Student: The target is a tRNA nuclease CdiA C-terminal domain-containing protein from Bacillota.

Target sequence: MTGSLEGLTAAEKTVINDLTTVGKNVEIIPKTTATKTPDFLVNGVKTELKSLENPNLNTAITRIQKGFKQGAEVVIIDARQAGLTAEQASQVLTRASGTYEGKLLPGKVEIWTVEGIIKG

Starting nanobody: EVQLVESGGGVVQPGGSLRLSCAASGFTIKFAYMYWYRQAAGIERELIASISVAGGIEYVDSVKGRFTISRDNSENTMYLQMNSLRAEDTGLYYCASDNPYSIGWWTEDDYYWGQGTLVTVSS

Computed backbone of the complex, before any changes:
Amino acid sequence: MTGSLEGLTAAEKTVINDLTTVGKNVEIIPKTTATKTPDFLVNGVKTELKSLENPNLNTAITRIQKGFKQGAEVVIIDARQAGLTAEQASQVLTRASGTYEGKLLPGKVEIWTVEGIIKG
Amino acid sequence: EVQLVESGGGVVQPGGSLRLSCAASGFTIKFAYMYWYRQAAGIERELIASISVAGGIEYVDSVKGRFTISRDNSENTMYLQMNSLRAEDTGLYYCASDNPYSIGWWTEDDYYWGQGTLVTVSS
Repeated sequence: MTGSLEGLTAAEKTVINDLTTVGKNVEIIPKTTATKTPDFLVNGVKTELKSLENPNLNTAITRIQKGFKQGAEVVIIDARQAGLTAEQASQVLTRASGTYEGKLLPGKVEIWTVEGIIKG
Repeated sequence: EVQLVESGGGVVQPGGSLRLSCAASGFTIKFAYMYWYRQAAGIERELIASISVAGGIEYVDSVKGRFTISRDNSENTMYLQMNSLRAEDTGLYYCASDNPYSIGWWTEDDYYWGQGTLVTVSS
């Protein structure tokens, strides 16, 4: 892991720590010219890191869409604290994919649930 | 204790058909990104088809219109229907899946892999 954890939320730190624990290289690039959140590179790939507090499917779908619109190649949503089920995460992926051509997301998505990691 | 077991390979004449199966155990394929790869002699393994959790399907150009990936979540089994087979389709066919119990994305190093089933297309 490179970069500073200063100014990151507890939720962001949790996701970063879990990624580094499984051997992913996380680079944190703070923005210095804007009020935007820091960029994250995971194994060199621009990655959006988000956490859900509530099991709201529409919120998860919107975060996926915004992450890709902002140029992320991967969107990670930590939904373990929200109590999102694997079935609900599958529905999020299905509905989000349906807003794109061919039912294919423009990048990769991971939804982390206590029942497993649902990947799109 | 995750296992992927391919079957259905064999010898077939050009223009023929085969249906490959990939039976999964130890995880639920409904929640996994699933792949078919093939490896011809002397060549690196290549991705030929994938099916996402949402049912999105991609093919490499060389198999489009001839191969069909599908899955049966109730049988926890993925299939590859191969039609109009050509000599160039000869090779070892592998199924693979992402690791649904590990965080992080998909590089081939992170996948579960089957042992492969051989397809030979010869006259």

All structures and binding outcomes here are predictions, with no measurements behind them.

Numbering sequentially along each chain, the first design changes the binder's D to R at position 98 and S to N at position 102. Stronger binder, weaker binder, or no change?

Tutor: Much weaker, as predicted, so the start remains our baseline. In CDR3, D98 forms a salt bridge with target K119, and the S102 backbone hydrogen-bonds to that lysine. The variant has no reliable placement. Arginine may repel the lysine, but the two changes cannot be separated.

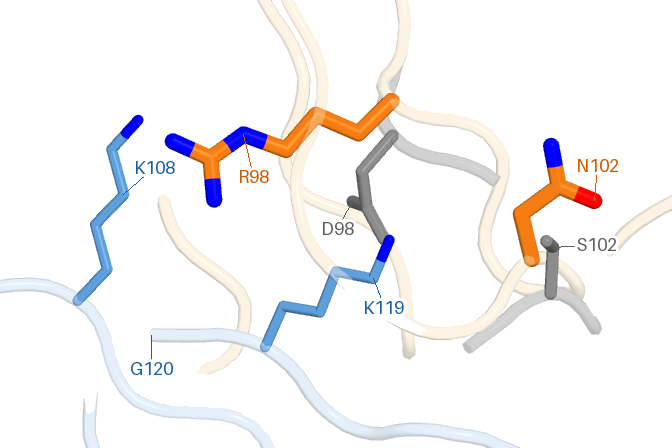
D to R at position 98 and S to N at position 102, with old side chains gray, new ones orange, and target K108, K119 and G120 blue. Dashes in these pictures mark polar contacts in a single prediction; the discussion ignores those that don't recur across predictions.

Student: True or false: with F to M at position 31 and P to R at position 100, the binder falls behind the baseline.

Tutor: False; it is predicted to bind better and becomes the baseline. In CDR1, M31 keeps the phenylalanine's packing against target A86 and S90 but drops E87 and I118. In CDR3, R100 retains the backbone hydrogen bond to target I117. Binder V53 loses target L93, and binder D98 loses its salt bridge, so the contacts don't explain the gain.

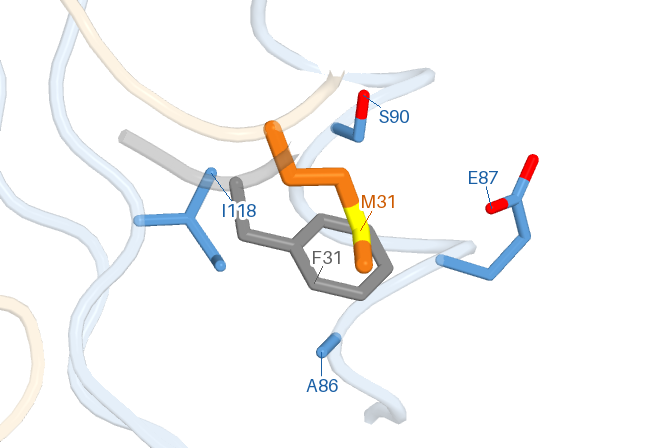
F to M at position 31, beside target A86, E87, S90 and I118.

Student: Do A to T at position 54 and Y to N at position 101 reduce affinity?

Tutor: Yes, predicted affinity falls sharply. A54 in CDR2 rests against target T94, while Y101 in CDR3 only grazes target E115. Branched threonine might crowd the target helix, but there is no dependable model of the new complex to check.

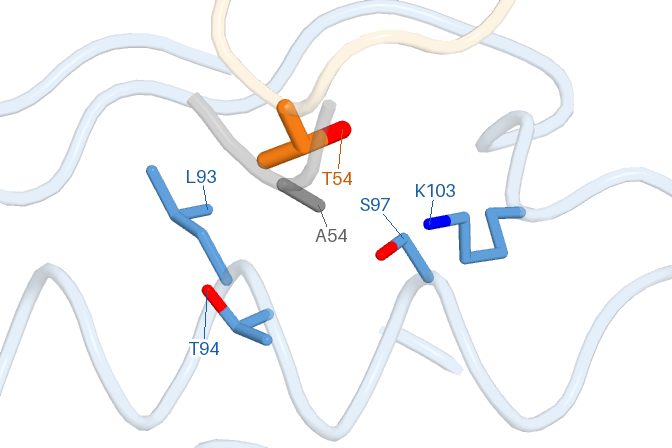
A to T at position 54, near target L93, T94 and S97.

Student: Any binding benefit from G to Y at position 104?

Tutor: None; it is a large predicted liability. This CDR3 glycine hydrogen-bonds through its backbone to target E110, and with tyrosine the binder finds no convincing fit. Probably the ring needs more room than the site offers.

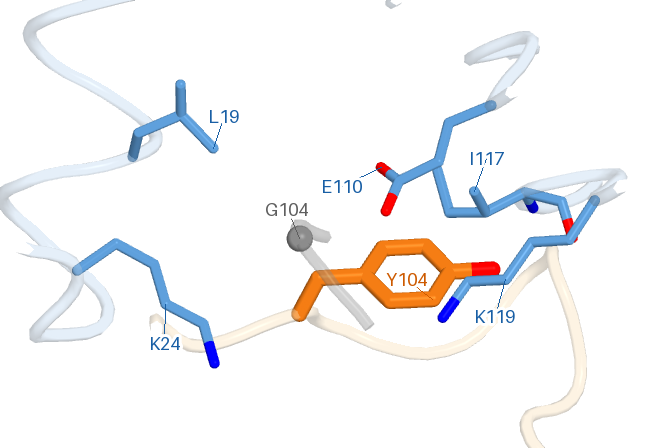
G to Y at position 104, laid onto the earlier pose near target K24, E110 and K119.

Student: How would you sort E to K at position 58 with R to M at position 100: stronger, weaker, or unchanged?

Tutor: Stronger in the prediction, and both changes enter the baseline. K58 in CDR2 lies against target L104 as the glutamate does, and M100 keeps the backbone bond to target I117. Binder V53 regains target L93, and binder W105 picks up target K108. The loops may sit better, though neither change can claim the credit alone.

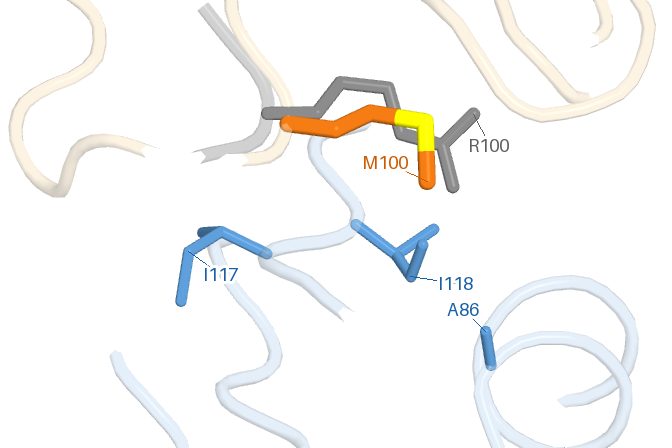
R to M at position 100, with target A86, I117 and I118.

Student: True or false: with V to D at position 53 and W to Q at position 105, it no longer binds as well as the baseline.

Tutor: True, it is expected to bind far less well, with no trustworthy pose. V53 in CDR2 contacts target S90 and L93. W105 in CDR3 lies against target V74, K108, E110 and K119, with a backbone bond to E110. A charge beside leucine could be costly, as could losing the broad ring.

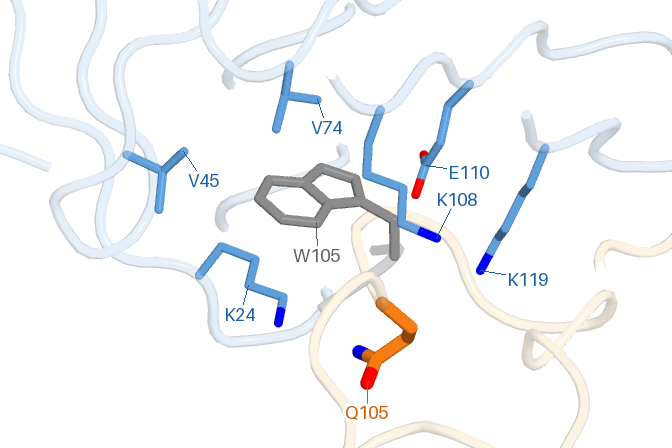
W to Q at position 105, among target V74, K108, E110 and K119.

Student: Does affinity drop with Y to H at position 33 and G to K at position 104?

Tutor: Yes, computed affinity drops steeply, and the binder's placement becomes uncertain. In the baseline, Y33 in CDR1 covers target G120, and the G104 backbone bonds to target E110 and K119. Lysine may be too bulky at 104, as tyrosine seems to be, though the histidine could also contribute.

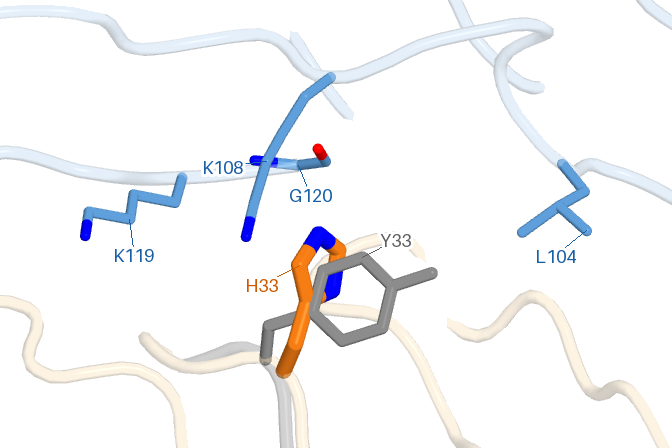
Y to H at position 33, near target K119 and G120.

Student: Is anything gained from Y to Q at position 33 and Y to E at position 35?

Tutor: No, predicted binding is much worse. Q33 only brushes target G120. Y35, also in CDR1, lightly touches target K108, but E35 finds no lasting partner despite its complementary charge. CDR3 contacts shift too, with binder I103 losing target L19. The aromatic rings may help seat that loop.

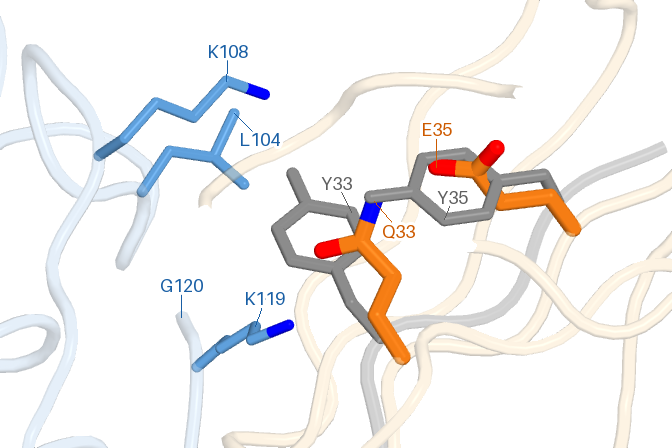
Y to Q at position 33 and Y to E at position 35, with target K108 and G120.

Student: Which bin for K to E at position 58 and M to P at position 100: stronger, weaker, or no change?

Tutor: Far weaker, by prediction. E58 still meets target L104, but P100 loses the backbone bond to target I117, and binder M31 loses target E87. Proline does make that bond in the starting design, so its rigidity may hinder the pairing without forbidding it. The charge reversal could matter too.

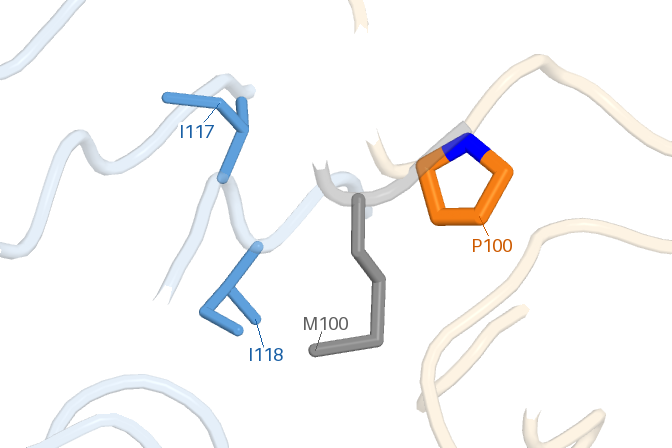
M to P at position 100, beside target I117 and I118.

Student: True or false: M to N at position 31 leaves a poorer binder than the baseline.

Tutor: False; modelled binding is about equal, and the baseline stays. Methionine's packing against target A86, E87 and I118 gives way to a hydrogen bond with target S90. The polar contact plausibly offsets the lost packing.

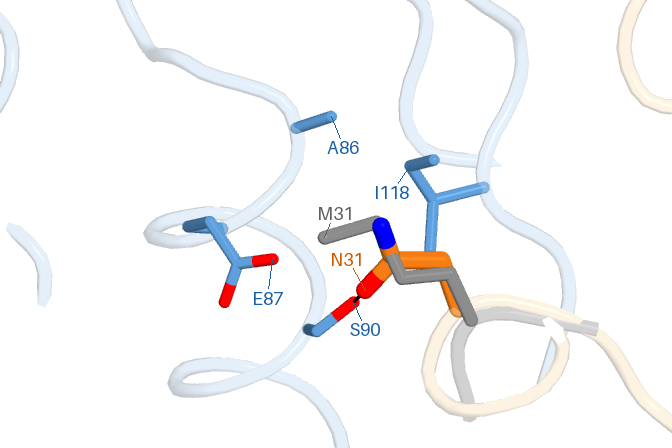
M to N at position 31, with target A86, E87, S90 and I118.

Student: Do N to L at position 99 and I to W at position 103 lower affinity?

Tutor: Yes, greatly, according to the prediction, which yields no credible pose. In CDR3, the N99 backbone bonds to target K119, while I103 nestles among target D18, L19, V22, W112 and I117. Tryptophan may overfill this largely hydrophobic patch, or leucine may disturb the loop.

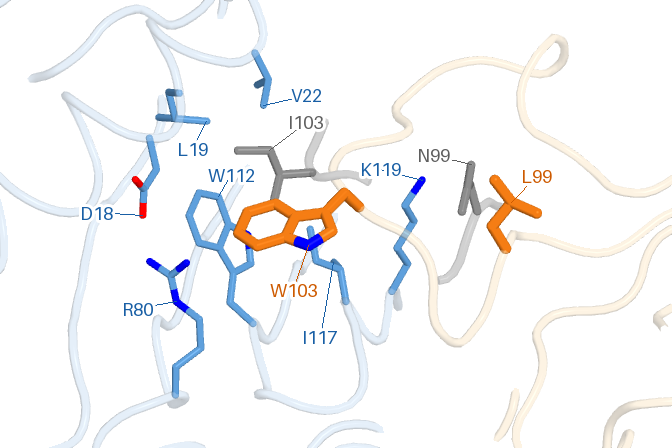
I to W at position 103 and N to L at position 99, with target L19, V22, W112 and K119.

Student: Any benefit from M to Y at position 31?

Tutor: Yes, a predicted benefit, and this becomes the baseline. Y31 keeps methionine's contacts with target A86, E87 and I118, adds S90, and hydrogen-bonds to E87. Tyrosine seems to combine what methionine and asparagine offer separately: packing surface and a polar group.

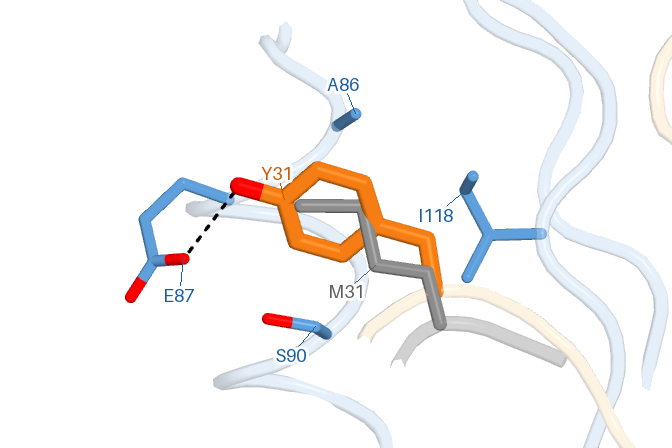
M to Y at position 31, beside target A86, E87, S90 and I118.

Student: Stronger, weaker, or unchanged with I to T at position 57 and G to S at position 104?

Tutor: Essentially unchanged in predicted strength, so neither is kept. Either residue at 57, in CDR2, only skims target L104. S104 bonds to target K119 in place of glycine's backbone bond to target E110, while binder S102 loses its own bond to that lysine. A small side chain apparently fits at 104.

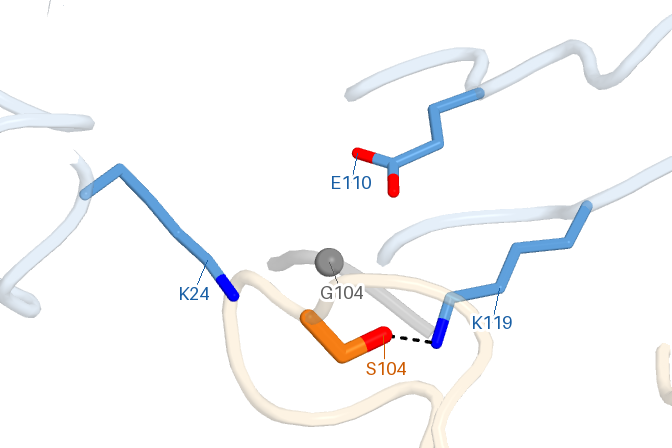
G to S at position 104, near target K24, E110 and K119.

Student: True or false: with Y to L at position 31 and M to P at position 100, binding falls short of the baseline.

Tutor: True, by a wide predicted margin. L31 loses tyrosine's contacts, and P100 loses the bond to target I117. The binder shifts: its K30 gives up a salt bridge with target E87, and its V53 moves from target S90 and L93 to K119 and G120. Either change might unseat it from the helix.

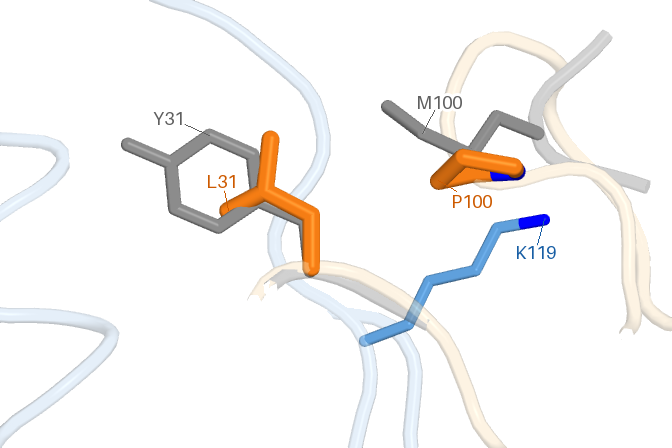
Y to L at position 31 and M to P at position 100, near target K119, with the old binder laid onto the new pose.

Student: Does K to R at position 58 reduce affinity?

Tutor: No, computed affinity stays about level, and lysine remains. Both side chains lie against target L104, and both are long and positive, which probably makes them interchangeable here.

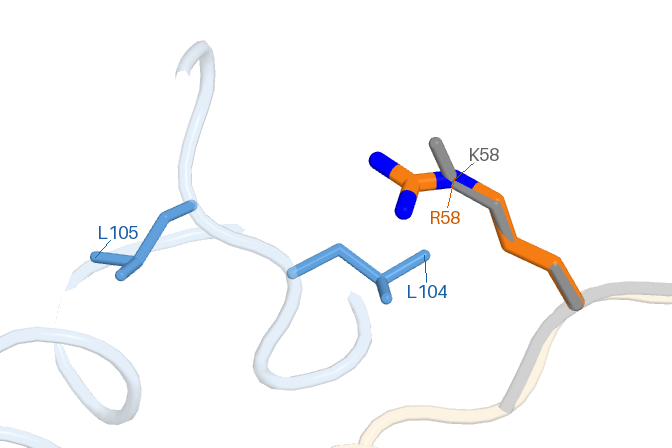
K to R at position 58, beside target L104 and L105.

Student: Does binding benefit from Y to N at position 33?

Tutor: No, it is a predicted liability. N33 gains a hydrogen bond to the backbone of target K119 but gives up the packing on G120. Glycine leaves the target backbone exposed, and a flat ring likely suits that surface better than a small amide.

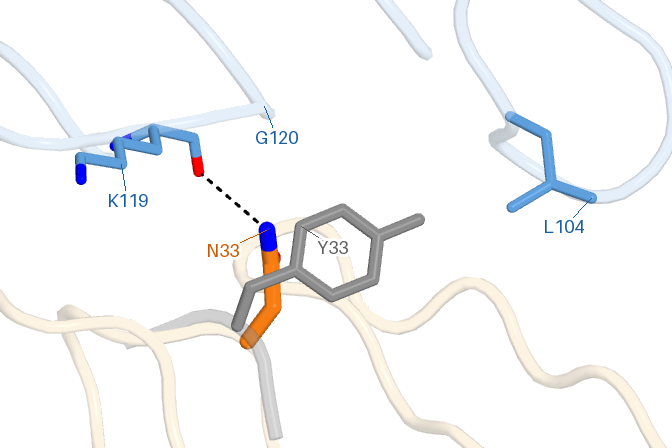
Y to N at position 33, with target L104, K119 and G120.

Student: Where do M to R at position 100 and W to S at position 105 belong: stronger, weaker, or no change?

Tutor: No real change is predicted, so the baseline stands. R100 keeps the bond to target I117, adds one to the E115 backbone and contacts I118. S105 trades tryptophan's packing against target K108 for backbone bonds to E110 and K119. These gains may compensate for the missing ring.

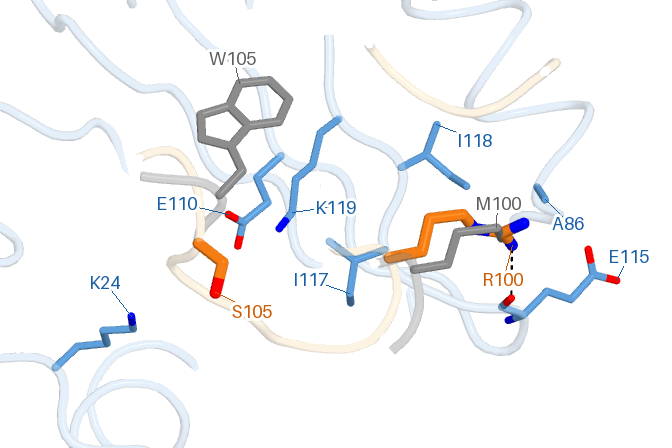
W to S at position 105 and M to R at position 100, with target E110, E115, I117, I118 and K119.

Student: Which design is best overall?

Tutor: The one carrying F to Y at position 31, E to K at position 58 and P to M at position 100. It is predicted to bind far better than the start, with a confidently modelled interface.

Its sequence: EVQLVESGGGVVQPGGSLRLSCAASGFTIKYAYMYWYRQAAGIERELIASISVAGGIKYVDSVKGRFTISRDNSENTMYLQMNSLRAEDTGLYYCASDNMYSIGWWTEDDYYWGQGTLVTVSS

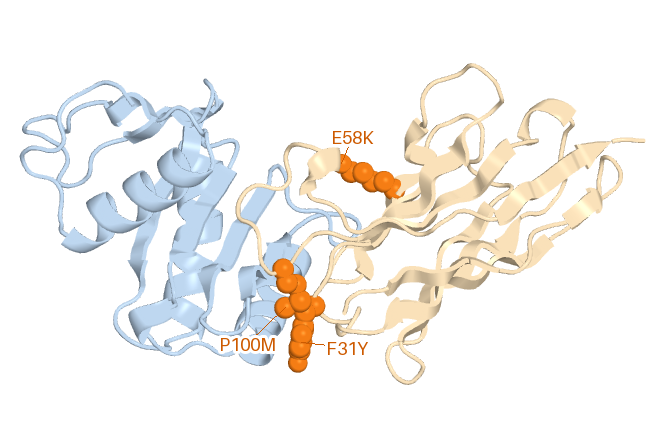
The final complex, with the target pale blue, the binder pale orange, and side chains that differ from the start as orange spheres.

Student: What does this target want from a binder?

Tutor: Along the target helix from A86 to T94, the predictions favor binder Y31, which both packs and hydrogen-bonds, accompanied by positive K30 and compact, nonpolar V53 and A54. They also favor an aromatic ring at binder position 33 over target G120, and accept lysine or arginine at 58.

In CDR3, the favored design makes backbone bonds to target E110, I117 and K119, while binder I103 and W106 cover hydrophobic patches around target L19 and V74 respectively. Methionine or arginine suits binder position 100, and 104 does best kept small.

The predictions argue against bulk at 104 and against trading the ring at 33 for a small polar group. Proline at 100, aspartate at 53, threonine at 54, arginine at 98 and tryptophan at 103 also look risky, though that evidence comes only from paired changes.